The nanobody in this study covers three neighbouring features of the archaeal preprotein translocase subunit SecB: an extended strand, a hydrophobic patch on helices, and a proline-rich stretch near the C terminus.

Target sequence: MIVGDKITKVDAKRGKLKRGLKIETKPEITKISSEEIFAAGEKKEGALVDFTFNISYGKSGHINLEGSLFITGEDEELKQLQKEWKKNKKINDNVFPSLLNRIFEVGLITAIPLSKTLGLPVPLQLPRVNPKQ

Starting nanobody: QVQLVETGGGLVQPGGSLRLSCTASGFTFDPDWWTWYRQAPGKQRELVAVIIPSYGYINYTDSVRGRFTISRDNTKNMVYLQMNSLKPEDTAVYYCNVNFSSSWGQGTQVTVSS

A model of the two together, with the target as the first chain:
């Protein structure tokens, strides 16, 4: 269960604007580790999922974010998640969509004000990956 | 800037098969997030399939699961959509995308009709 998130680094720049400006967005999970998490005033045992959320406007600029998700759950589930990540950078298909959707949410919430401040187009809102039961 | 070219569409009868191809070039980030979308007339573009090779992740929208297969050529910046057991409701223009690019190709028309 994702119990929190934070942005830890912002690197954003506006360059020379062009007509027909095109955008690429790449979210990426960079590390999964075991951590004591301080969320809502309480210490919790869990996992820390480090991520980047990078938006390119080509030569016209970028918005590059680093952040973390905080996850709690059963100890064995958290251990398995970290083990699979360390082994081959894979994430359980039942967990990965929720991590990804939260990274997009946090990334876009942070990037939209930055894009407006820099006079860059608002980042495209992407469809969620949403498997039905 | 990203350029996307979709090919492989056509007219087929219900129950038929098609294989779509997508090539990508001009990307800034290494291509990893490959998606197929489709858009029927008068409707919003909808997600069909996703492959993210770096995570070993593949998923499909429910209406195509078991019938469509997304795959990638690791030696080229290409992705495929094998479409089997086609139904009239699969009729749409199909688009691919990489790394959530704001660029779109012209798409490829798939028409399933008797």
């Amino acid at each position: 269960m994702i119990v929190g998130d934070k942005i830890t680094k912002v690197d954003a720049k506006r360059g020379k604007l062009k007509r027909g400006l095109k955008i690429e967005t790449k979210p990426e999970i960079t590390k999964i580790s075991s951590e004591e998490i301080f969320a809502a005033g309480e210490k919790k045992e869990g996992a820390l999922v480090d991520f980047t959320f990078n938006i390119s406007y080509g030569k016209s600029g970028h918005i590059n974010l680093e952040g973390s998700l905080f996850i709690t759950g059963e100890d064995e589930e958290l251990k398995q998640l970290q083990k699979e990540w360390k082994k081959n950078k894979k994430i359980n298909d039942n967990v990965f969509p929720s991590l990804l959707n939260r990274i997009f949410e946090v990334g876009l919430i942070t990037a939209i004000p930055l894009s407006k401040t820099l006079g860059l187009p608002v980042p495209l809102q992407l469809p969620r990956v949403n498997p039905k039961q | 800037q990203v350029q996307l070219v979709e090919t492989g569409g056509g007219l087929v009868q219900p129950g038929g098969s098609l294989r779509l191809s997508c090539t990508a070039s001009g990307f800034t980030f290494d291509p990893d997030w490959w998606t197929w979308y489709r858009q029927a007339p008068g409707k919003q573009r909808e997600l069909v399939a996703v492959i993210i090779p770096s995570y070993g992740y593949i998923n499909y929208t429910d209406s195509v699961r078991g019938r469509f297969t997304i795959s990638r050529d690791n030696t080229k910046n290409m992705v495929y959509l094998q479409m089997n057991s086609l139904k009239p409701e699969d009729t749409a223009v199909y688009y691919c995308n990489v790394n959530f690019s704001s660029s779109w190709g012209q798409g490829t028309q798939v028409t399933v009709s008797s």

Every structure and every effect on binding described here is computed, not measured. Residues are numbered sequentially along each chain, without an antibody numbering scheme. Each candidate carries swaps in the nanobody and is compared with the current lead, initially the starting design.

## Candidate 1

Predicted binding by the Phe100Ser + Ser103Gln variant trails that of the current lead. In CDR3, Phe100 lies against the target's Thr25, Pro27, Phe104 and Leu126, of which serine keeps only Leu126. Gln103 settles against the target's Lys22, but this probably cannot repay the loss of a ring from a largely hydrophobic site.

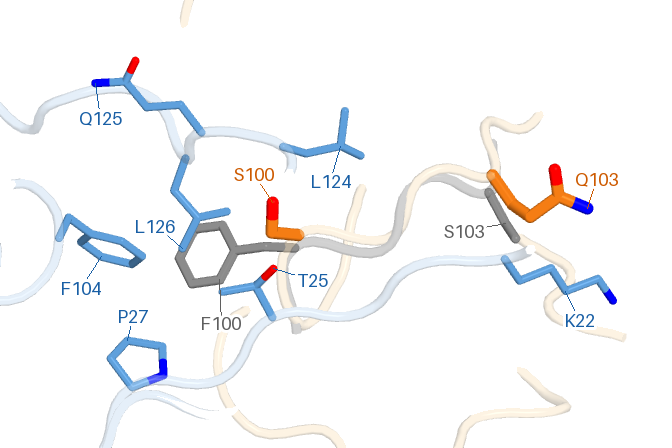
Phe100Ser + Ser103Gln near the target's Lys22, Pro27, Phe104 and Leu126, with old side chains gray, new ones orange and target residues blue. Only one of the repeated predictions is pictured each time, with dashes for its possible hydrogen bonds; the discussion ignores those that don't recur across predictions.

## Candidate 2

Following Phe29Ser + Ser101Thr, modelled binding is reduced. Phe29 of CDR1 spans the target's Glu24 to Lys26 and Asn54 to Ser56, whereas serine only grazes Glu24 and Lys26. In CDR3, Thr101 adds a hydrogen bond to the target's Ile23 backbone. The lost nonpolar cover is the likelier cause, though the swaps are not separated.

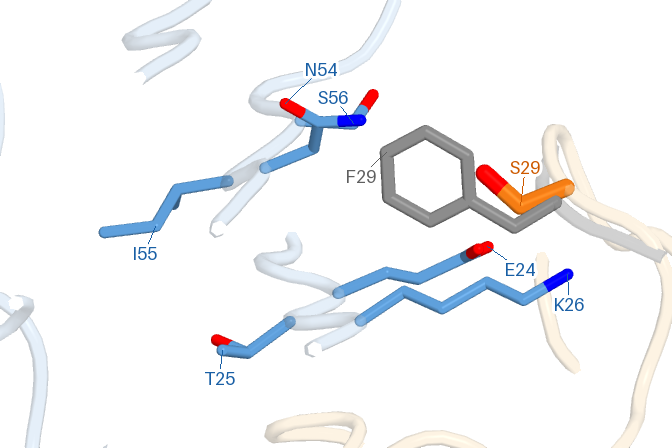
Phe29Ser beside the target's Glu24 to Lys26 and Asn54 to Ser56.

## Candidate 3

The prediction for Asn59Tyr + Phe100Ser is that binding is down. Tyr59 extends CDR2 onto the target's Val129 and Asn130, hydrogen-bonding to the latter, while Ser100 again loses the target's Pro27 and Phe104. Two setbacks sharing Phe100Ser suggest that the ring matters more than these peripheral gains.

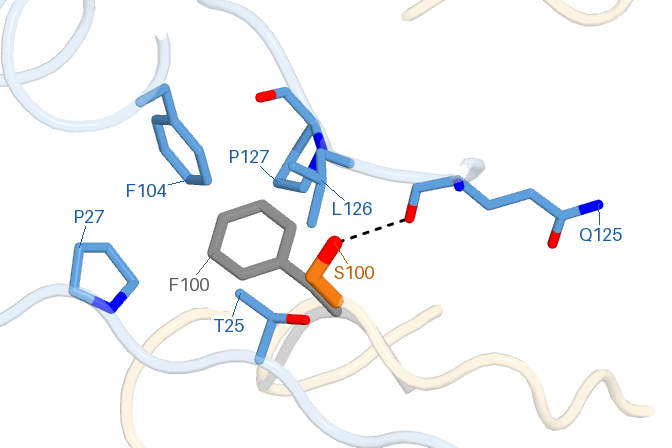
Phe100Ser among the target's Thr25, Pro27, Phe104 and Leu126.

## Candidate 4

In the Phe29Trp + Trp33Leu variant, predicted recognition of the target is far poorer. No reliable binding arrangement emerges, so new contacts cannot be read. Tryptophan may crowd the strand surface, or leucine may inadequately replace Trp33, the CDR1 residue resting on the target's Leu100 and Phe104.

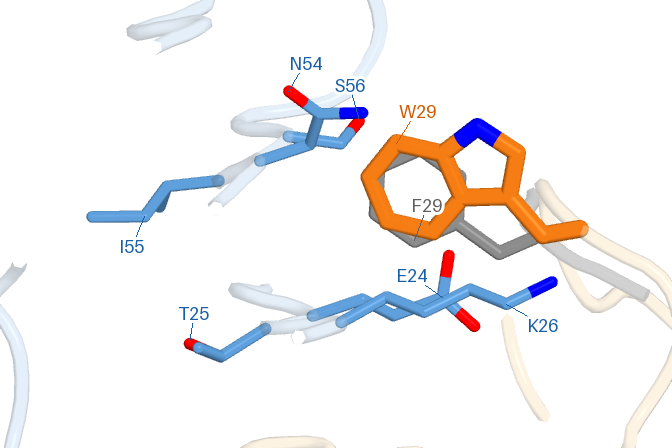
Phe29Trp near the target's Glu24, Lys26 and Ser56.

## Candidate 5

For Asp30Glu + Tyr55Ala, the computed binding outlook is negative. Glu30 preserves CDR1's backbone hydrogen bond to the target's Lys26. In CDR2, Tyr55 hydrogen-bonds to the target's Ile29 backbone and nestles among Ile29, Trp85, Ile91 and Phe96. Alanine reaches only Phe96, making it the more plausible liability.

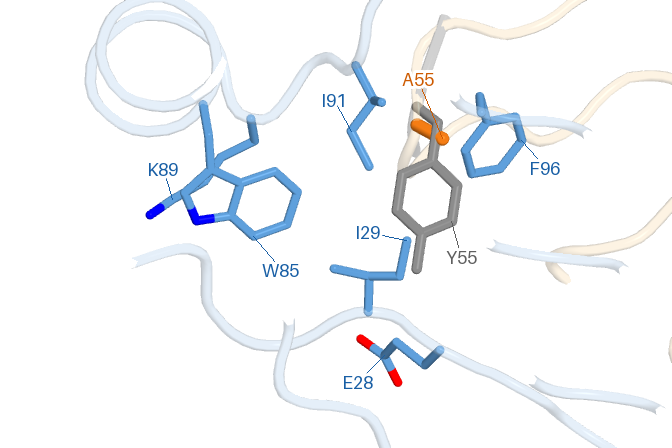
Tyr55Ala facing the target's Ile29, Trp85, Ile91 and Phe96.

## Candidate 6

Predicted binding by the Ser102Phe variant falls far behind that of the current lead. Ser102 fastens CDR3 to the target's Ile23 backbone through both its main chain and its hydroxyl. Phenylalanine lacks that hydroxyl and is probably too bulky here, although its complex is too uncertain to show a clash.

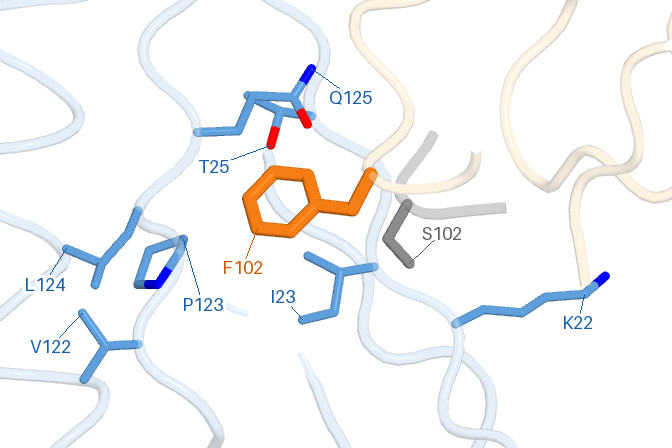
Ser102Phe near the target's Ile23, Thr25 and Leu124.

## Candidate 7

Following Tyr55Ala alone, modelled binding is reduced. The hydrogen bond to the target's Ile29 disappears again, along with the contacts to Trp85 and Ile91. This swap is therefore enough to do harm without Asp30Glu, presumably because a methyl group can neither reach across the site nor donate a hydrogen bond.

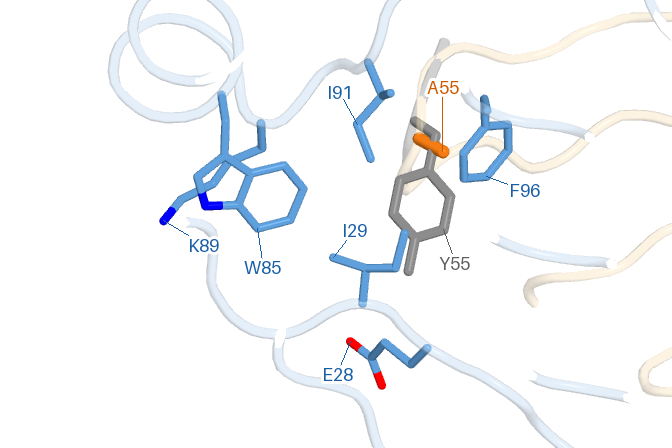
Tyr55Ala with the target's Ile29, Trp85, Ile91 and Phe96.

## Candidate 8

With Pro31Gly + Trp33Phe, the prediction is that binding is about flat. Neither residue at CDR1 position 31 holds a steady target contact. Phe33 keeps the target's Leu100 and trades Phe104 for Pro27, so a smaller aromatic ring appears adequate on this patch. The current lead stays unchanged.

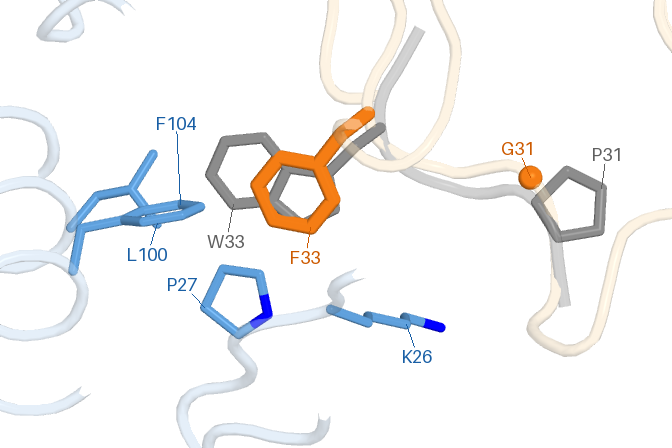
Pro31Gly + Trp33Phe near the target's Pro27, Leu100 and Phe104.

## Candidate 9

In the Ser101Pro variant, predicted recognition is far poorer. Ser101 only brushes the target's Ile23 and Glu24, but it lies between the nanobody's Asn99 and Ser102, which pair backbone to backbone with the target's Thr25 and Ile23. Proline restricts the main chain and may disrupt that pairing, though no dependable complex is available to check.

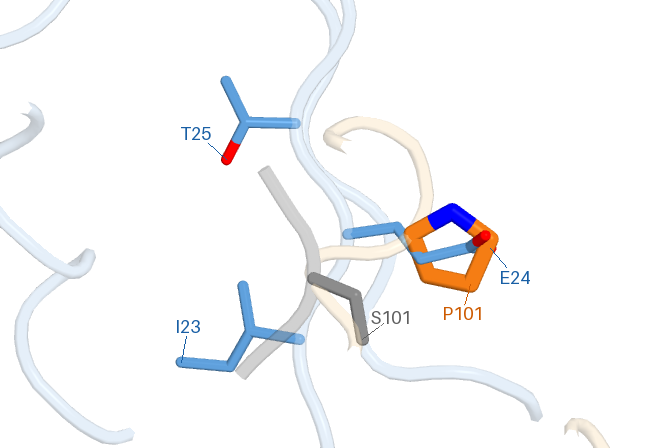
Ser101Pro, laid onto the earlier design's pose, beside the target's Ile23, Glu24 and Thr25.

## Candidate 10

The computed outlook for Ser103Gly is neutral. Both residues merely skim the target's Lys22, suggesting that this CDR3 side chain contributes little. The nanobody's Val2 gains a backbone hydrogen bond to Lys22 without evident benefit, and the swap is not kept.

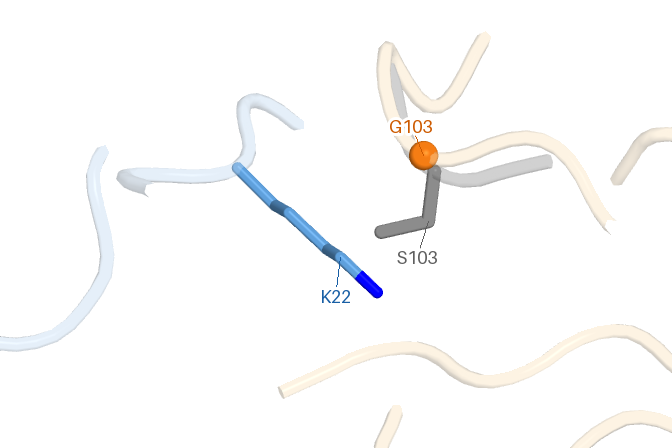
Ser103Gly next to the target's Lys22.

## Candidate 11

Predicted binding by the Phe27His + Trp33Glu variant lags far behind that of the current lead. The complex cannot be placed with confidence. Phe27 of CDR1 has only glancing contact with the target's Glu24, so suspicion falls on Glu33, which would press a charge against the target's nonpolar Leu100 and Phe104. An effect of His27 on loop shape remains possible.

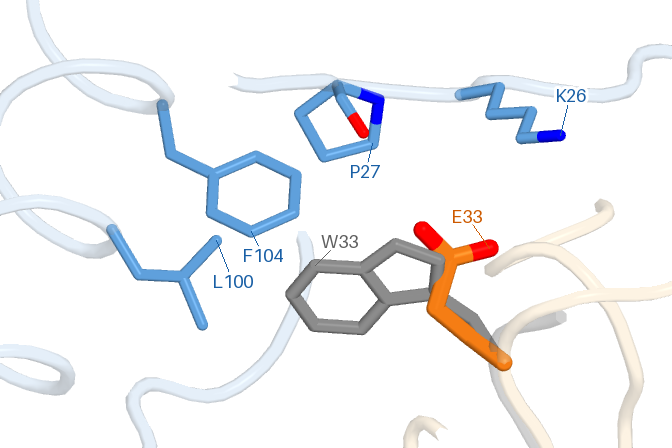
Trp33Glu, laid onto the earlier design's pose, near the target's Leu100 and Phe104.

## Candidate 12

Following Phe29Leu + Ile58Asp, modelled binding is enhanced, and this candidate becomes the current lead. Leu29 gives up the target's Asn54 and Ile55 but still covers Glu24 to Lys26 and Ser56, adding a backbone hydrogen bond to Glu24. In CDR2, Ile58 had no lasting contact, whereas Asp58 forms a salt bridge and a backbone hydrogen bond with the target's Lys132. Either the closer strand pairing or the matched charges could explain the gain.

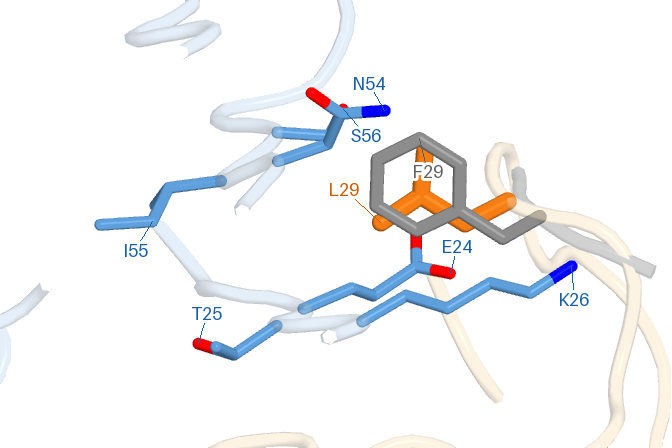
Phe29Leu against the target's Glu24 to Lys26 and Ser56.

## Candidate 13

The prediction for Trp33Leu + Ser103Thr is that binding is sharply down. In the current lead, Trp33 hydrogen-bonds to the target's Pro27 backbone and touches Pro27, Leu100, Phe104 and Val129, while Ser103 is marginal. The variant yields no trustworthy complex. Since Leu33 has twice accompanied a collapse and Phe33 was tolerated, a broad, flat ring seems to matter here.

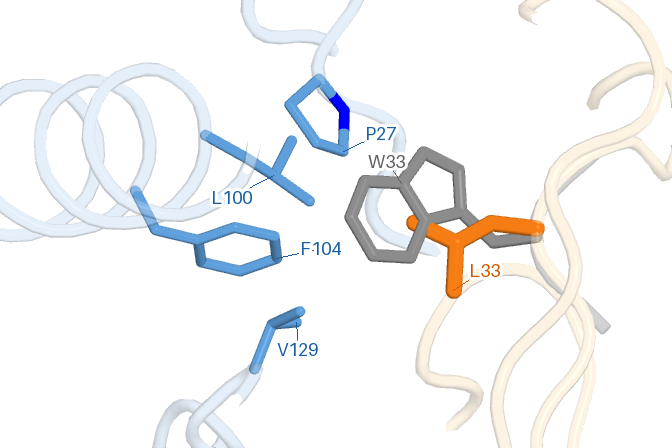
Trp33Leu among the target's Pro27, Leu100, Phe104 and Val129.

## Candidate 14

In the Tyr57His + Ser101Arg variant, predicted recognition is poorer. Tyr57 of CDR2 contacts the target's Asp93, Phe96, Pro97, Val129 and Lys132 and hydrogen-bonds to the Asn130 backbone. Histidine hydrogen-bonds to Asp93 but otherwise holds only Phe96. Arg101 gains a salt bridge with the target's Glu24, while the nanobody's Val2 loses touch with it. The new polar links apparently do not offset the lost packing.

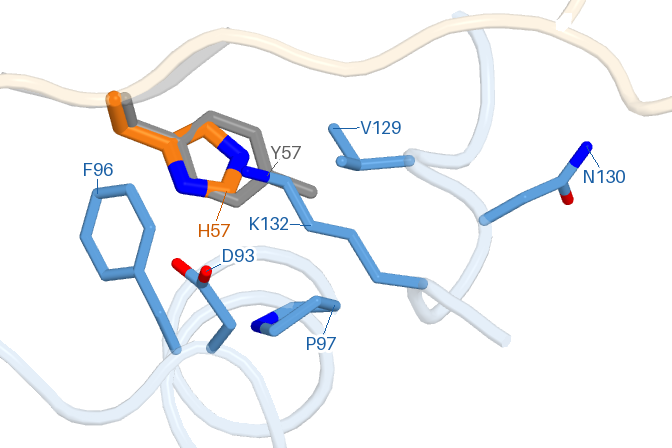
Tyr57His near the target's Asp93, Phe96, Val129 and Lys132.

## Candidate 15

For Tyr57Trp + Ser101Ala, the computed outlook is positive, and both swaps pass into the current lead. Trp57 loses the target's Pro97 and Asn130 but hydrogen-bonds to Asp93 and, unlike histidine, retains Val129 and Lys132 alongside Phe96. Ala101 remains as lightly engaged as serine. The indole's combination of a donor and a wide face is the likelier benefit, although neither swap is tested alone.

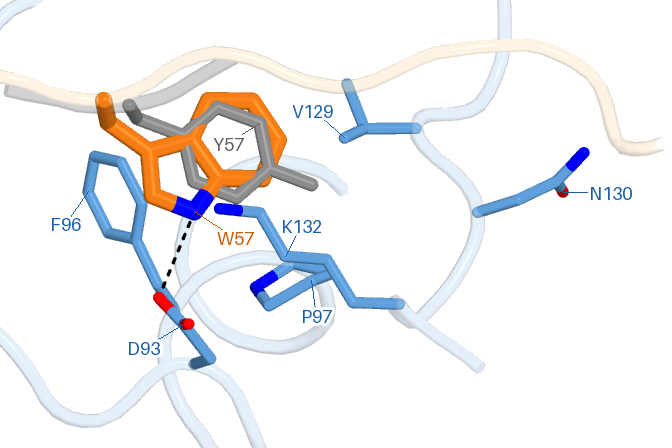
Tyr57Trp near the target's Asp93, Phe96, Val129 and Lys132.

## Candidate 16

Predicted binding by the Tyr55Phe + Asn59Ser variant falls far short of the current lead's. Phe55 still meets the target's Ile29, Trp85 and Phe96 but has no hydroxyl for the Ile29 backbone. Ser59 keeps a hydrogen bond to the target's Asn130 backbone yet releases Lys132, and the nanobody's Asp58 loses its backbone bond to that lysine. Both ends of this CDR2 segment thus lose a polar anchor, and either loss could contribute.

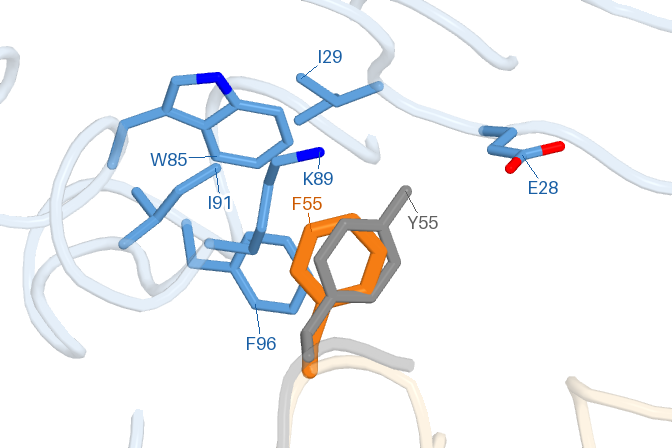
Tyr55Phe facing the target's Ile29, Trp85 and Phe96.

## Candidate 17

Following Tyr55Arg, modelled binding is enhanced, and the swap is kept. Arginine preserves the hydrogen bond to the target's Ile29 backbone and lies against Trp85 and Phe96, though it no longer rests on Ile29. Elsewhere, the nanobody's Trp57 reaches the target's Leu100, and its framework Arg65 hydrogen-bonds to the target's Pro131 backbone. Together with the alanine and phenylalanine variants, this suggests that reach and a donor matter more than an aromatic ring.

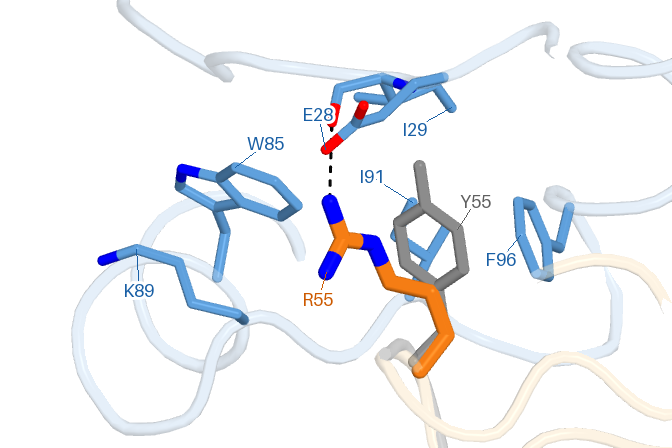
Tyr55Arg facing the target's Ile29, Trp85 and Phe96.

## What the target asks of a binder

The best design overall is candidate 17, which carries Phe29Leu + Tyr55Arg + Tyr57Trp + Ile58Asp + Ser101Ala. Its interface is confidently modelled, and its predicted binding is far better than that of the starting nanobody.

Final nanobody: QVQLVETGGGLVQPGGSLRLSCTASGFTLDPDWWTWYRQAPGKQRELVAVIIPSRGWDNYTDSVRGRFTISRDNTKNMVYLQMNSLKPEDTAVYYCNVNFASSWGQGTQVTVSS

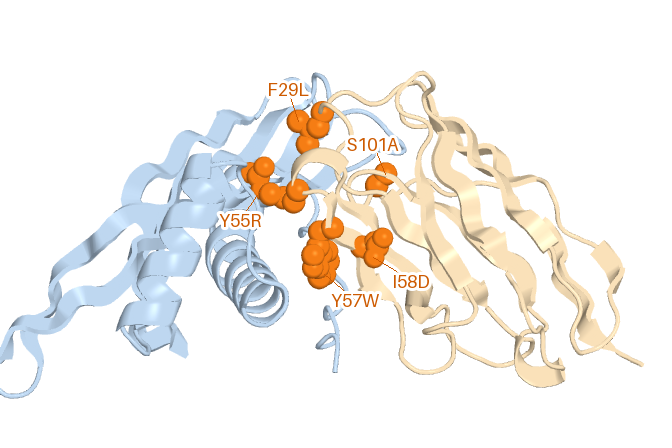
The final complex, with the target pale blue, the nanobody pale orange and side chains that differ from the start as orange spheres.

Along the target's strand, the predictions favor backbone pairing with Ile23 to Lys26, supplied by nanobody positions 28 to 30, 99 and 102. They favor a moderately sized hydrophobic residue such as leucine at 29, a small residue at 101 and serine at 102. On the hydrophobic patch around the target's Pro27, Leu100 and Phe104, they favor aromatic rings at nanobody positions 33 and 100.

In CDR2, the predictions favor side chains that combine packing with polar bonding: a long donor at 55 for the target's Ile29 backbone, and tryptophan at 57 for its Asp93 and Phe96. An acid at 58 and asparagine at 59 suit the target's Asn130 to Lys132, though the evidence for 57 to 59 comes from paired swaps.

The predictions argue against proline at nanobody position 101, bulk at 102 and alanine at 55. Less directly, they disfavor leucine or a negative charge at 33, serine at 29 or 100, and any swap that gains a peripheral hydrogen bond or salt bridge at the cost of central hydrophobic contact.